# Reading an Antibody Interface Around a Helix Arginine

An arginine on a helix is the most distinctive feature of this site. It offers a positive charge to pair with and a long side chain to lie against, and both chains of the antibody reach it. The target is muconolactone Delta-isomerase from Actinomycetes, and the binder is an antibody Fv, a heavy and a light variable domain. Structures and outcomes alike are computed, not measured: each effect comes from comparing how a structure prediction model rates the interfaces.

Target sequence: MEFLVHIEVNWPPDGDPDERRRLAEAEMARGKELAQAGLMKRLWRIPGRWANWGLWEAPDATALHDAVASLPLWPWMTVEVHPVAVHPNDPPGYMS

Starting binder, the first parent sequence: VH: EVQLVESGGGLVQPGGSLRLSCAASGFTSNIVAAHWVRQAPGKGLEWVAVVWRNGSSTNYADSVKGRFTISADTSKNTAYLQMNSLRAEDTAVYYCSRADISSFDYFAYWGQGTLVTVSS VL: DIQMTQSPSSLSASVGDRVTITCRASQDILFYLAWYQQKPGKAPKLLIYSADKLHSGVPSRFSGSRSGTDFTLTISSLQPEDFATYYCQQNDIVKSRWTFGQGTKVEIK

The predicted pose of the binder on its target:
């Protein structure tokens, strides 16, 4: 199944900047692993926000949740999940 | 539940080669990576290698880099460890493990292990 | 690379004793630490993940804790089946590497 996932990171203004930096580095590394595992297919930065849209693929909603919740920044995330289906007008080869 | 069975261990001379296999069965749809972990006789555990489900992303411990190659055949639910230029210090029980979506950071699934002995 | 210093290397204890085992990381590893039990001739068994979370089916007498880079496994009341070797393990997710401590052998007194 494919899912469009919106993630926004809500880091506290008085949070430790060294912890923020380490978590952001770990987040990037886990994101790479999720891509290597075939779970995160695309990821787009939302300009001006610590937020992204992603195209994810997982067997079911529980597997998707577990994958997203494995991100180091999970405790500070607001997440929206939108399952998507095949559309007959989907252009061939655009995102390949 | 995932079940793992290793095979291919045995006695080999220094400089020789072996290929280990790890077959997975059970619910494998959530498996995202395969690992090898080894244990020399009377010694501790040592992580050896990982291959991700994309089949091409790998990493190795420094002690084996350049000599060992991990691979996977997803159609057979099987991971492999090709061990070349074997040395006496490679003598160990080799365990395979799998990571699923919820176990990226730790080893929840272990096979029974297969013994590799490198001796003249 | 991240080094895990596990202590003690061995200990003797009696059934019913409270046992503690410590792992120290050479740098900050957040909560990415697990504990394993291994009996002779068997594969390791996961006890604790994410520093303090009990794996399914593991008895509640096992617990884990973190203080900075110091991690502790506690067995609140040692049972006969708990005589084994225990390992800590960290995941360096930035480098995609896994490292084990040297192990702690728990023996019957």
């Amino acid at each position: 199944m494919e899912f469009l996932v919106h993630i926004e990171v809500n880091w506290p203004p008085d949070g430790d900047p060294d912890e923020r930096r380490r978590l952001a580095e770990a987040e990037m590394a886990r994101g790479k692993e999720l891509a290597q595992a075939g779970l995160m297919k695309r990821l787009w930065r939302i300009p001006g926000r610590w937020a992204n849209w992603g195209l994810w693929e997982a067997p079911d909603a529980t597997a998707l949740h577990d994958a997203v919740a494995s991100l180091p920044l999970w405790p500070w995330m607001t997440v929206e999940v939108h399952p998507v289906a095949v559309h007959p007008n989907d252009p061939p080869g655009y995102m390949s | 539940e995932v079940q793992l069975v290793e095979s291919g261990g045995g006695l080999v001379q220094p400089g020789g080669s072996l290929r280990l296999s790890c077959a997975a069965s059970g619910f494998t749809s959530n498996i995202v990576a395969a690992h090898w972990v080894r244990q020399a006789p009377g010694k501790g555990l040592e992580w050896v290698a990982v291959v991700w489900r994309n089949g091409s992303s790998t990493n190795y411990a420094d002690s084996v880099k350049g000599r060992f190659t991990i691979s996977a055949d997803t159609s057979k639910n099987t991971a492999y460890l090709q061990m070349n230029s074997l040395r006496a210090e490679d003598t160990a029980v080799y365990y395979c493990s799998r990571a699923d979506i919820s176990s990226f950071d730790y080893f929840a699934y272990w096979g029974q292990g297969t013994l590799v002995t490198v001796s003249s | 690379d991240i080094q895990m210093t596990q202590s003690p290397s061995s200990l003797s204890a009696s059934v019913g004793d409270r046992v503690t085992i410590t792992c120290r990381a050479s740098q900050d590893i957040l909560f990415y630490l697990a504990w394993y039990q291994q009996k002779p001739g068997k594969a390791p068994k996961l006890l604790i993940y994410s520093a303090d979370k009990l794996h399914s089916g593991v008895p509640s007498r096992f617990s884990g804790s973190r203080s900075g880079t110091d991690f502790t496994l506690t067995i609140s009341s040692l049972q006969p089946e708990d005589f084994a070797t225990y390992y800590c393990q960290q995941n360096d997710i930035v480098k995609s590497r896994w490292t084990f401590g040297q192990g702690t052998k728990v023996e019957i007194k």

## The helix and its surroundings

That arginine is target R30. Nearby on the target's helices lie R22, E33, Q36 and A37, while L39, P59 and D60 sit in loops. Binder residues carry the prefix H: or L:, and numbering simply runs along each chain.

In the starting model, H:D105 forms a salt bridge with target R30, and H:F104 lies against the same arginine. L:D28 pairs with target R22. H:W52 hydrogen-bonds to Q36, L:S96 hydrogen-bonds to E33, and H:I101 sits among L39, A63, D66 and A67. Each variant below is compared with the parent sequence, meaning the best design up to that point.

## CDR-L3 and the tip of CDR-H3

If we introduce L:R97L, what we will see is tighter predicted binding. This CDR-L3 position has no steady target contact as arginine or as leucine. The one recorded change is elsewhere, where H:F104 now also touches target S70. The contacts do not really explain the gain. L:L97 enters the parent sequence.

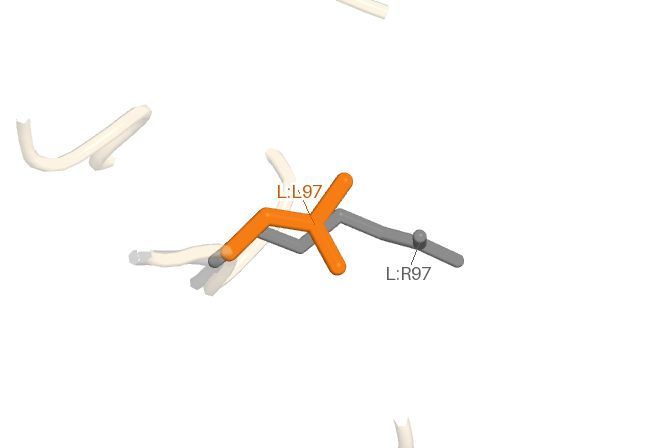
L:R97L, with the old side chain in gray and the new one in orange; no target residue, which would be blue, is close enough to be drawn. These views use one predicted model apiece and draw its polar contacts as dashes; the text goes by what most predictions agree on, which may be fewer bonds.

With H:I101K and L:S96A in place, predicted binding falls sharply. H:I101 in CDR-H3 had rested against target L39, A63, D66 and A67, and L:S96 in CDR-L3 had sat close to E33. The model places neither replacement confidently. Lysine probably suits this largely nonpolar patch poorly, while alanine cannot offer E33 a side-chain hydrogen bond. The two mutations cannot be separated, and the parent sequence stays.

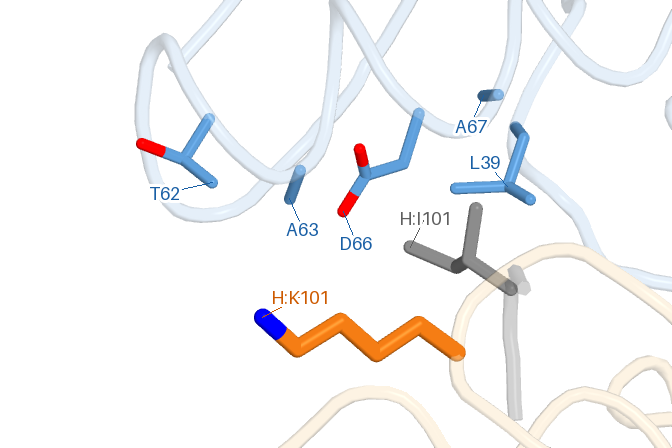
H:I101K, laid onto the earlier design's pose, with target L39, T62, A63, D66 and A67.

Variant H:N30L, H:D105S and L:Y32V, scored against the target: a predicted loss in affinity. In CDR-H1, H:L30 gains contact with target L39 and P59. In CDR-H3, H:S105 keeps only a hydrogen bond to R30 where aspartate made a salt bridge. In CDR-L1, L:V32 loses the light contact tyrosine had with A26 and P72. The lost charge pairing may outweigh the new nonpolar contact, though no single mutation can be blamed. The parent sequence is unchanged.

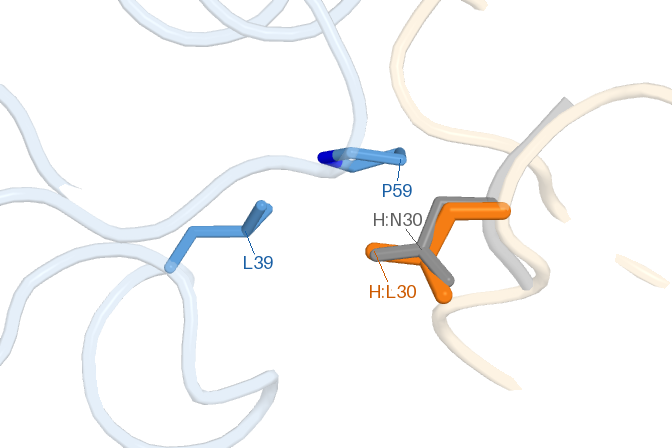
H:N30L, with target L39 and P59.

The L:I93V variant is predicted to lose affinity for the target. In CDR-L3, isoleucine touches target A26 and R30; valine keeps R30 but exchanges A26 for A29. Meanwhile H:F104 trades S70 for A37. This mutation stands alone, so the loss belongs to it, and the likely reason is size: valine is smaller and fills less space. Isoleucine stays.

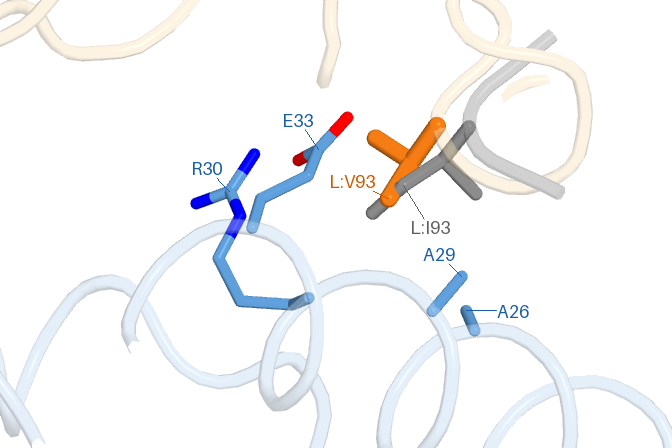
L:I93V, with target A26, A29, R30 and E33.

## CDR-L1 and the charged helix face

The L:D28E variant of this binder is predicted to be weaker than the parent sequence. L:D28, in CDR-L1, forms a salt bridge with target R22. Glutamate has the same charge but a longer side chain, and in the model it stays beside R22 without the salt bridge, leaving a hydrogen bond from its backbone. H:F104 also loses S70. The missing charge pairing is the likeliest cause, and aspartate is kept.

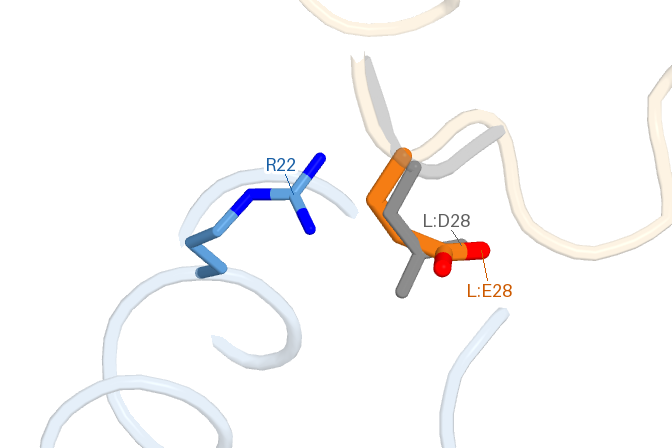
L:D28E, with target R22 and the old binder laid onto the new pose.

The H:S57A and H:F104I variant — drop; it is predicted to bind the target worse. In CDR-H2, alanine still touches target Q36 but gives up serine's hydrogen bond to it. In CDR-H3, phenylalanine had reached R30, E33, L34 and S70, and isoleucine keeps only R30. H:I101 also shifts, leaving D66 and A67 for P59. Lost polar and nonpolar contact could both contribute, and this pair does not say which matters more. The parent sequence stays.

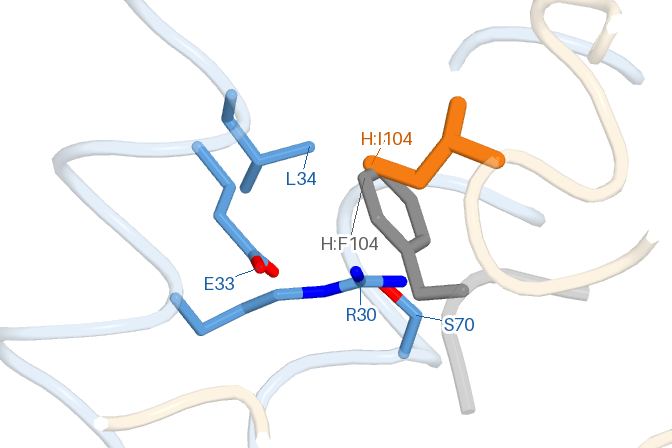
H:F104I, with target R30, E33, L34 and S70.

If we introduce H:N54L, H:D105E and L:V94E, what we will see is looser predicted binding. In CDR-H2, H:L54 still touches target Q36 but loses the backbone-to-backbone hydrogen bond that asparagine had there. H:E105 keeps the salt bridge with R30. In CDR-L3, L:E94 brings a negative charge close to target E25, where valine had made nonpolar contact. Repulsion between those two acids is a plausible cost, but the mutations came together. None is carried forward.

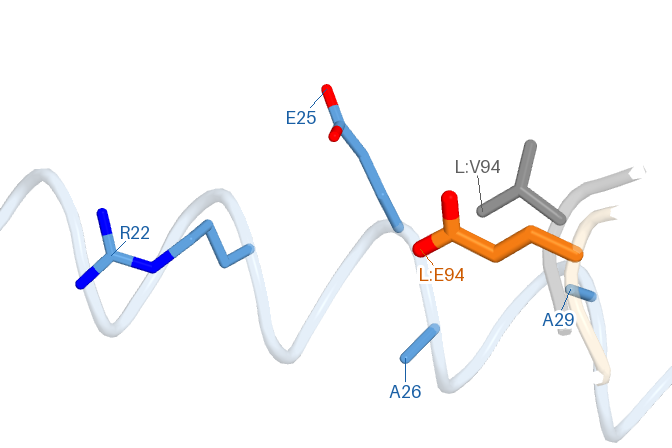
L:V94E, with target R22, E25, A26 and A29.

With L:L30F, L:Y32F and L:N91H in place, predicted binding rises by a large margin. In CDR-L1, L:L30 touched only target L23; L:F30 reaches L23, A26 and P72. L:Y32 had slight contact with A26 and P72, while L:F32 lies against R30 and S70. In CDR-L3, L:N91 had no steady contact, and L:H91 hydrogen-bonds to E33.

The heavy chain shifts too: H:I101 now rests on L39 and P59, and H:N54 loses its contacts with Q36. Broader aromatic contact and a new polar partner for E33 may both help, but the credit is shared. All three mutations join the parent sequence.

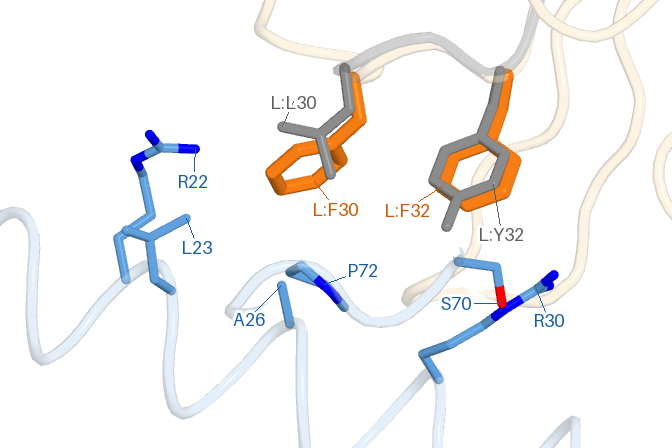
L:L30F and L:Y32F, with target R22, L23, A26, R30, S70 and P72, the old binder laid onto the new pose.

## CDR-H2 and CDR-H3 over the helix

Variant H:I101F and H:D105T, scored against the target: a predicted loss in affinity. In CDR-H3, H:F101 leaves target L39 and P59 for A63. H:T105 has no steady contact, so the salt bridge with R30 is gone. H:N54 recovers its contacts with Q36, yet the prediction is still worse. Losing the charge partner of R30 is a likely factor, though the larger ring at 101 may also cost something. The parent sequence stays.

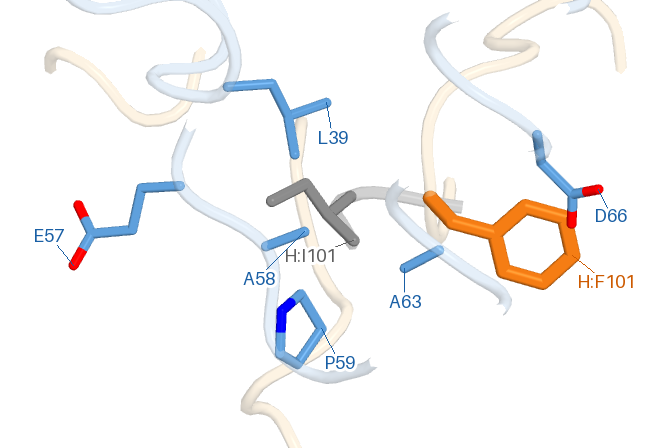
H:I101F, with target L39, E57, A58, P59, A63 and D66.

The H:W52T and H:F104M variant is predicted to lose much of its affinity for the target. In CDR-H2, H:W52 hydrogen-bonds to target Q36 and lies against Q36 and A37; threonine keeps only a slight touch on Q36. In CDR-H3, H:M104 holds R30 and L34 but loses A37. The much smaller side chain at 52 probably leaves a gap, although methionine may share the blame. Neither mutation is kept.

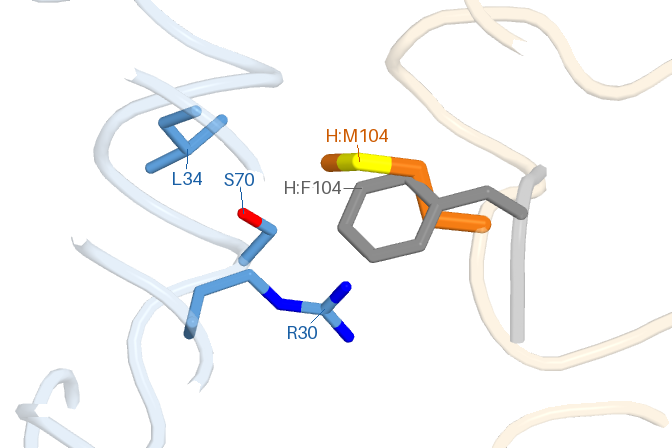
H:F104M, with target R30, L34 and S70, the old binder laid onto the new pose.

The H:S102R and H:F104I variant of this binder is predicted to be stronger than the parent sequence. In CDR-H3, H:S102 made only slight contact with target A63. H:R102 forms a salt bridge with D60 and rests against P59. H:I104 keeps R30 and A37 but gives up L34. The new pairing of opposite charges is the natural explanation, but the pair was not tested apart. Both mutations enter the parent sequence.

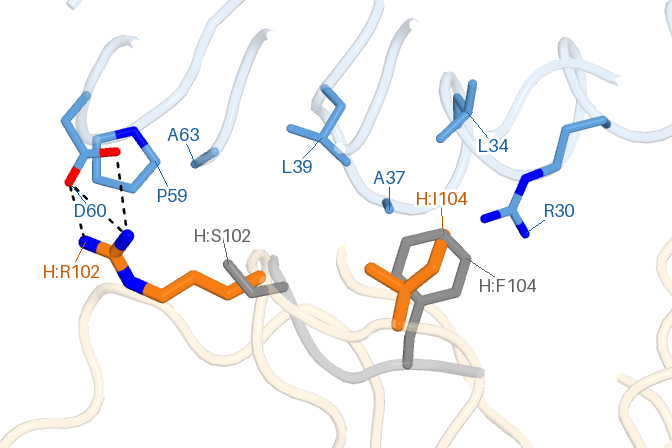
H:F104I and H:S102R, with target R30, L34, A37, L39, P59, D60 and A63.

## From E33 to the D60 loop

The L:I93E and L:S96Y variant — drop; it is predicted to bind the target far worse. Both positions are in CDR-L3. L:E93 gains a salt bridge with target R30 but loses isoleucine's contact with P72. L:Y96 touches A29 and E33 and hydrogen-bonds to the backbone of A29, but serine's hydrogen bond to E33 disappears. New polar contacts evidently do not make up for what is lost, and tyrosine's bulk may add to the cost. The parent sequence stays.

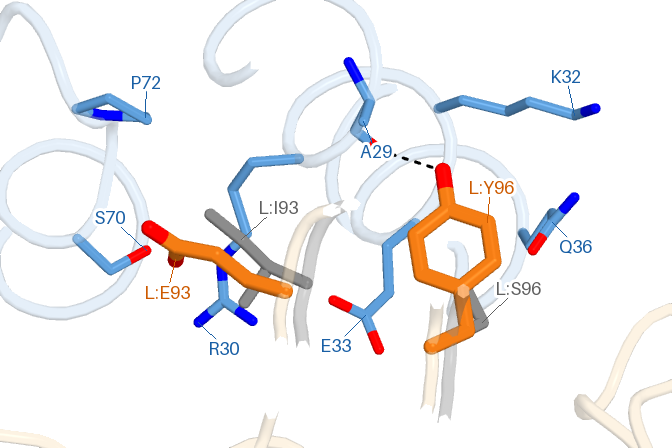
L:I93E and L:S96Y, with target A29, R30, K32, E33, Q36, S70 and P72.

If we introduce H:W52Y, H:R102Y and L:I93L, what we will see is much looser predicted binding. H:Y52 still touches target Q36 and A37, but its hydrogen bond moves from Q36 to E33. H:Y102 hydrogen-bonds to D60, without arginine's salt bridge. L:L93 keeps R30 and loses P72. Swapping a charge pair for a neutral hydrogen bond is one plausible cost among three mutations. All three are set aside.

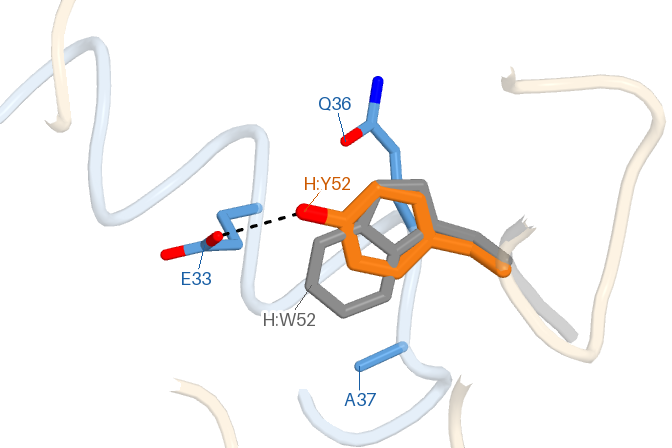
H:W52Y, with target E33, Q36 and A37.

With H:N30R and H:I101M in place, predicted binding stays about level. In CDR-H1, H:R30 gains a salt bridge with target E57. In CDR-H3, H:M101 keeps L39 and P59 and adds E57 and A58. The contacts look richer, and they do not explain why nothing is gained. The parent sequence stays as it was.

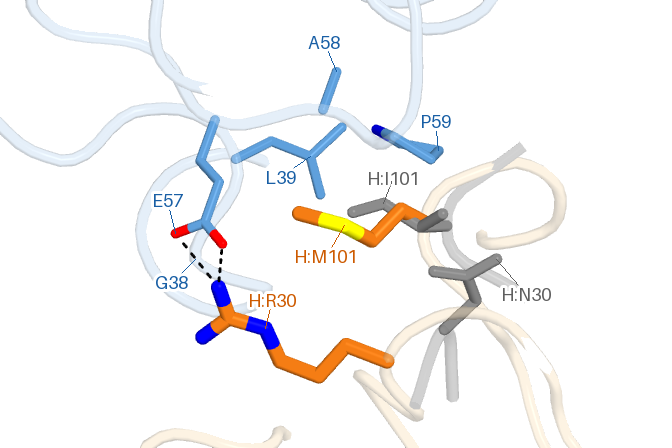
H:I101M and H:N30R, with target G38, L39, E57, A58 and P59.

Variant H:W52E, H:R102Y and L:D28W, scored against the target: a large predicted loss in affinity. H:E52 has only slight contact with target Q36 and A37, and tryptophan's hydrogen bond is gone. H:Y102 again hydrogen-bonds to D60 without a salt bridge. L:W28 touches R22 but cannot pair with its charge. Two charge pairs vanish at once, which probably matters, but the shares cannot be divided. None is carried forward.

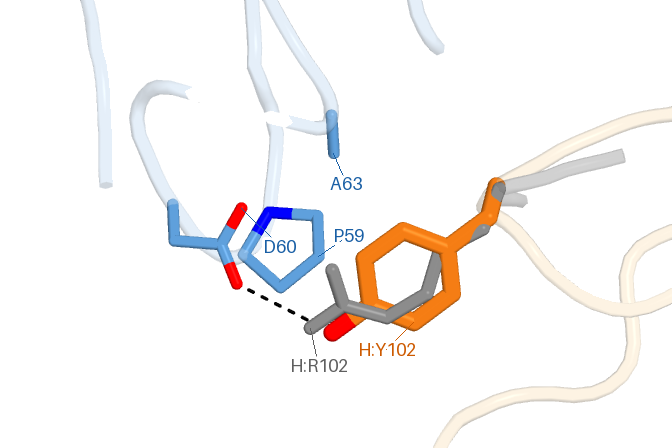
H:R102Y, with target P59, D60 and A63.

The H:I101H, L:F32E and L:H91G variant is predicted to lose much of its affinity for the target. The parent has H:I101 on target L39 and P59, L:F32 on R30 and S70, and L:H91 hydrogen-bonded to E33. The model settles none of the three replacements with confidence. Glycine has no side chain to offer E33, and histidine is more polar than isoleucine, so both swaps plausibly hurt. The parent sequence stands.

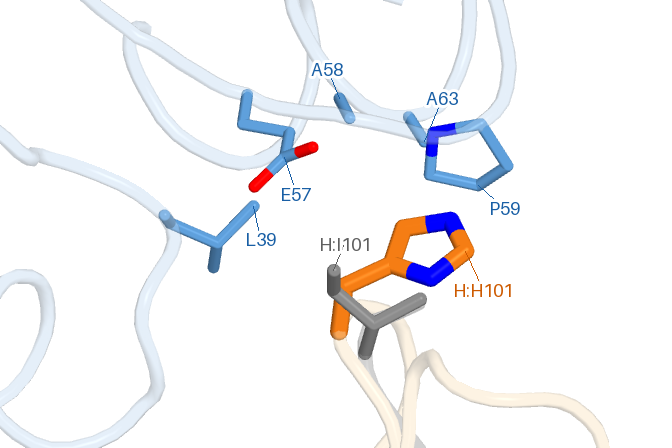
H:I101H, laid onto the earlier design's pose, with target L39, E57, A58, P59 and A63.

## The finished interface

The best design overall is the parent sequence that came out of H:S102R and H:F104I. Relative to the start it carries L:R97L, L:L30F, L:Y32F, L:N91H, H:S102R and H:F104I, and it is predicted to bind far better.

Final binder: VH: EVQLVESGGGLVQPGGSLRLSCAASGFTSNIVAAHWVRQAPGKGLEWVAVVWRNGSSTNYADSVKGRFTISADTSKNTAYLQMNSLRAEDTAVYYCSRADIRSIDYFAYWGQGTLVTVSS VL: DIQMTQSPSSLSASVGDRVTITCRASQDIFFFLAWYQQKPGKAPKLLIYSADKLHSGVPSRFSGSRSGTDFTLTISSLQPEDFATYYCQQHDIVKSLWTFGQGTKVEIK

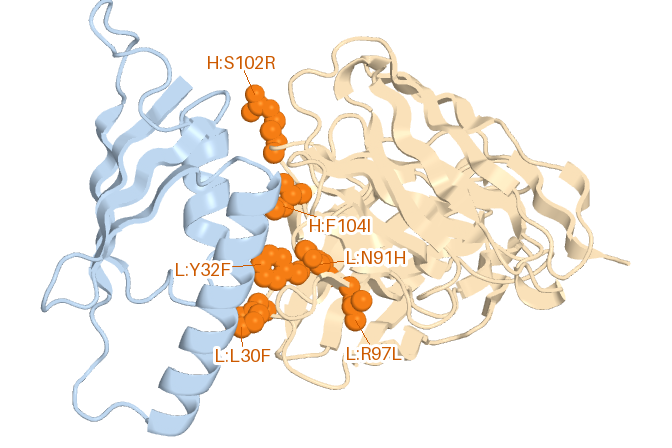
The whole final complex, with the target in pale blue, the binder in pale orange, and the side chains that differ from the start as orange spheres.

## What this target wants from a binder

The predictions favor charge pairs in three places. Target R22 wants an acid at L:28, and aspartate specifically, since glutamate alone is predicted to weaken binding. Target R30 is paired by H:D105; serine, glutamate and threonine there all appear in weaker variants, though never alone. Target D60 is paired by arginine at H:102, and tyrosine there appears only in much weaker combinations.

Target E33 favors small or neutral polar partners, here L:S96 and L:H91. Target Q36 and A37 favor tryptophan at H:52; threonine, tyrosine and glutamate all come with large predicted losses, always in company.

Nonpolar side chains suit the rest. Isoleucine at H:101 fits against L39 and P59, and methionine may be tolerated, while lysine, phenylalanine and histidine appear in losing combinations. Isoleucine at L:93 is favored over valine, and phenylalanines at L:30 and L:32 cover L23, A26, P72, R30 and S70. H:104 needs a nonpolar residue, but which one is less certain, because isoleucine appears in both a weaker and a stronger variant.

What to avoid is an acid at L:94 near target E25, a polar side chain at H:101, and the assumption that any added salt bridge helps. Those gained by L:E93 and H:R30 came with no predicted improvement.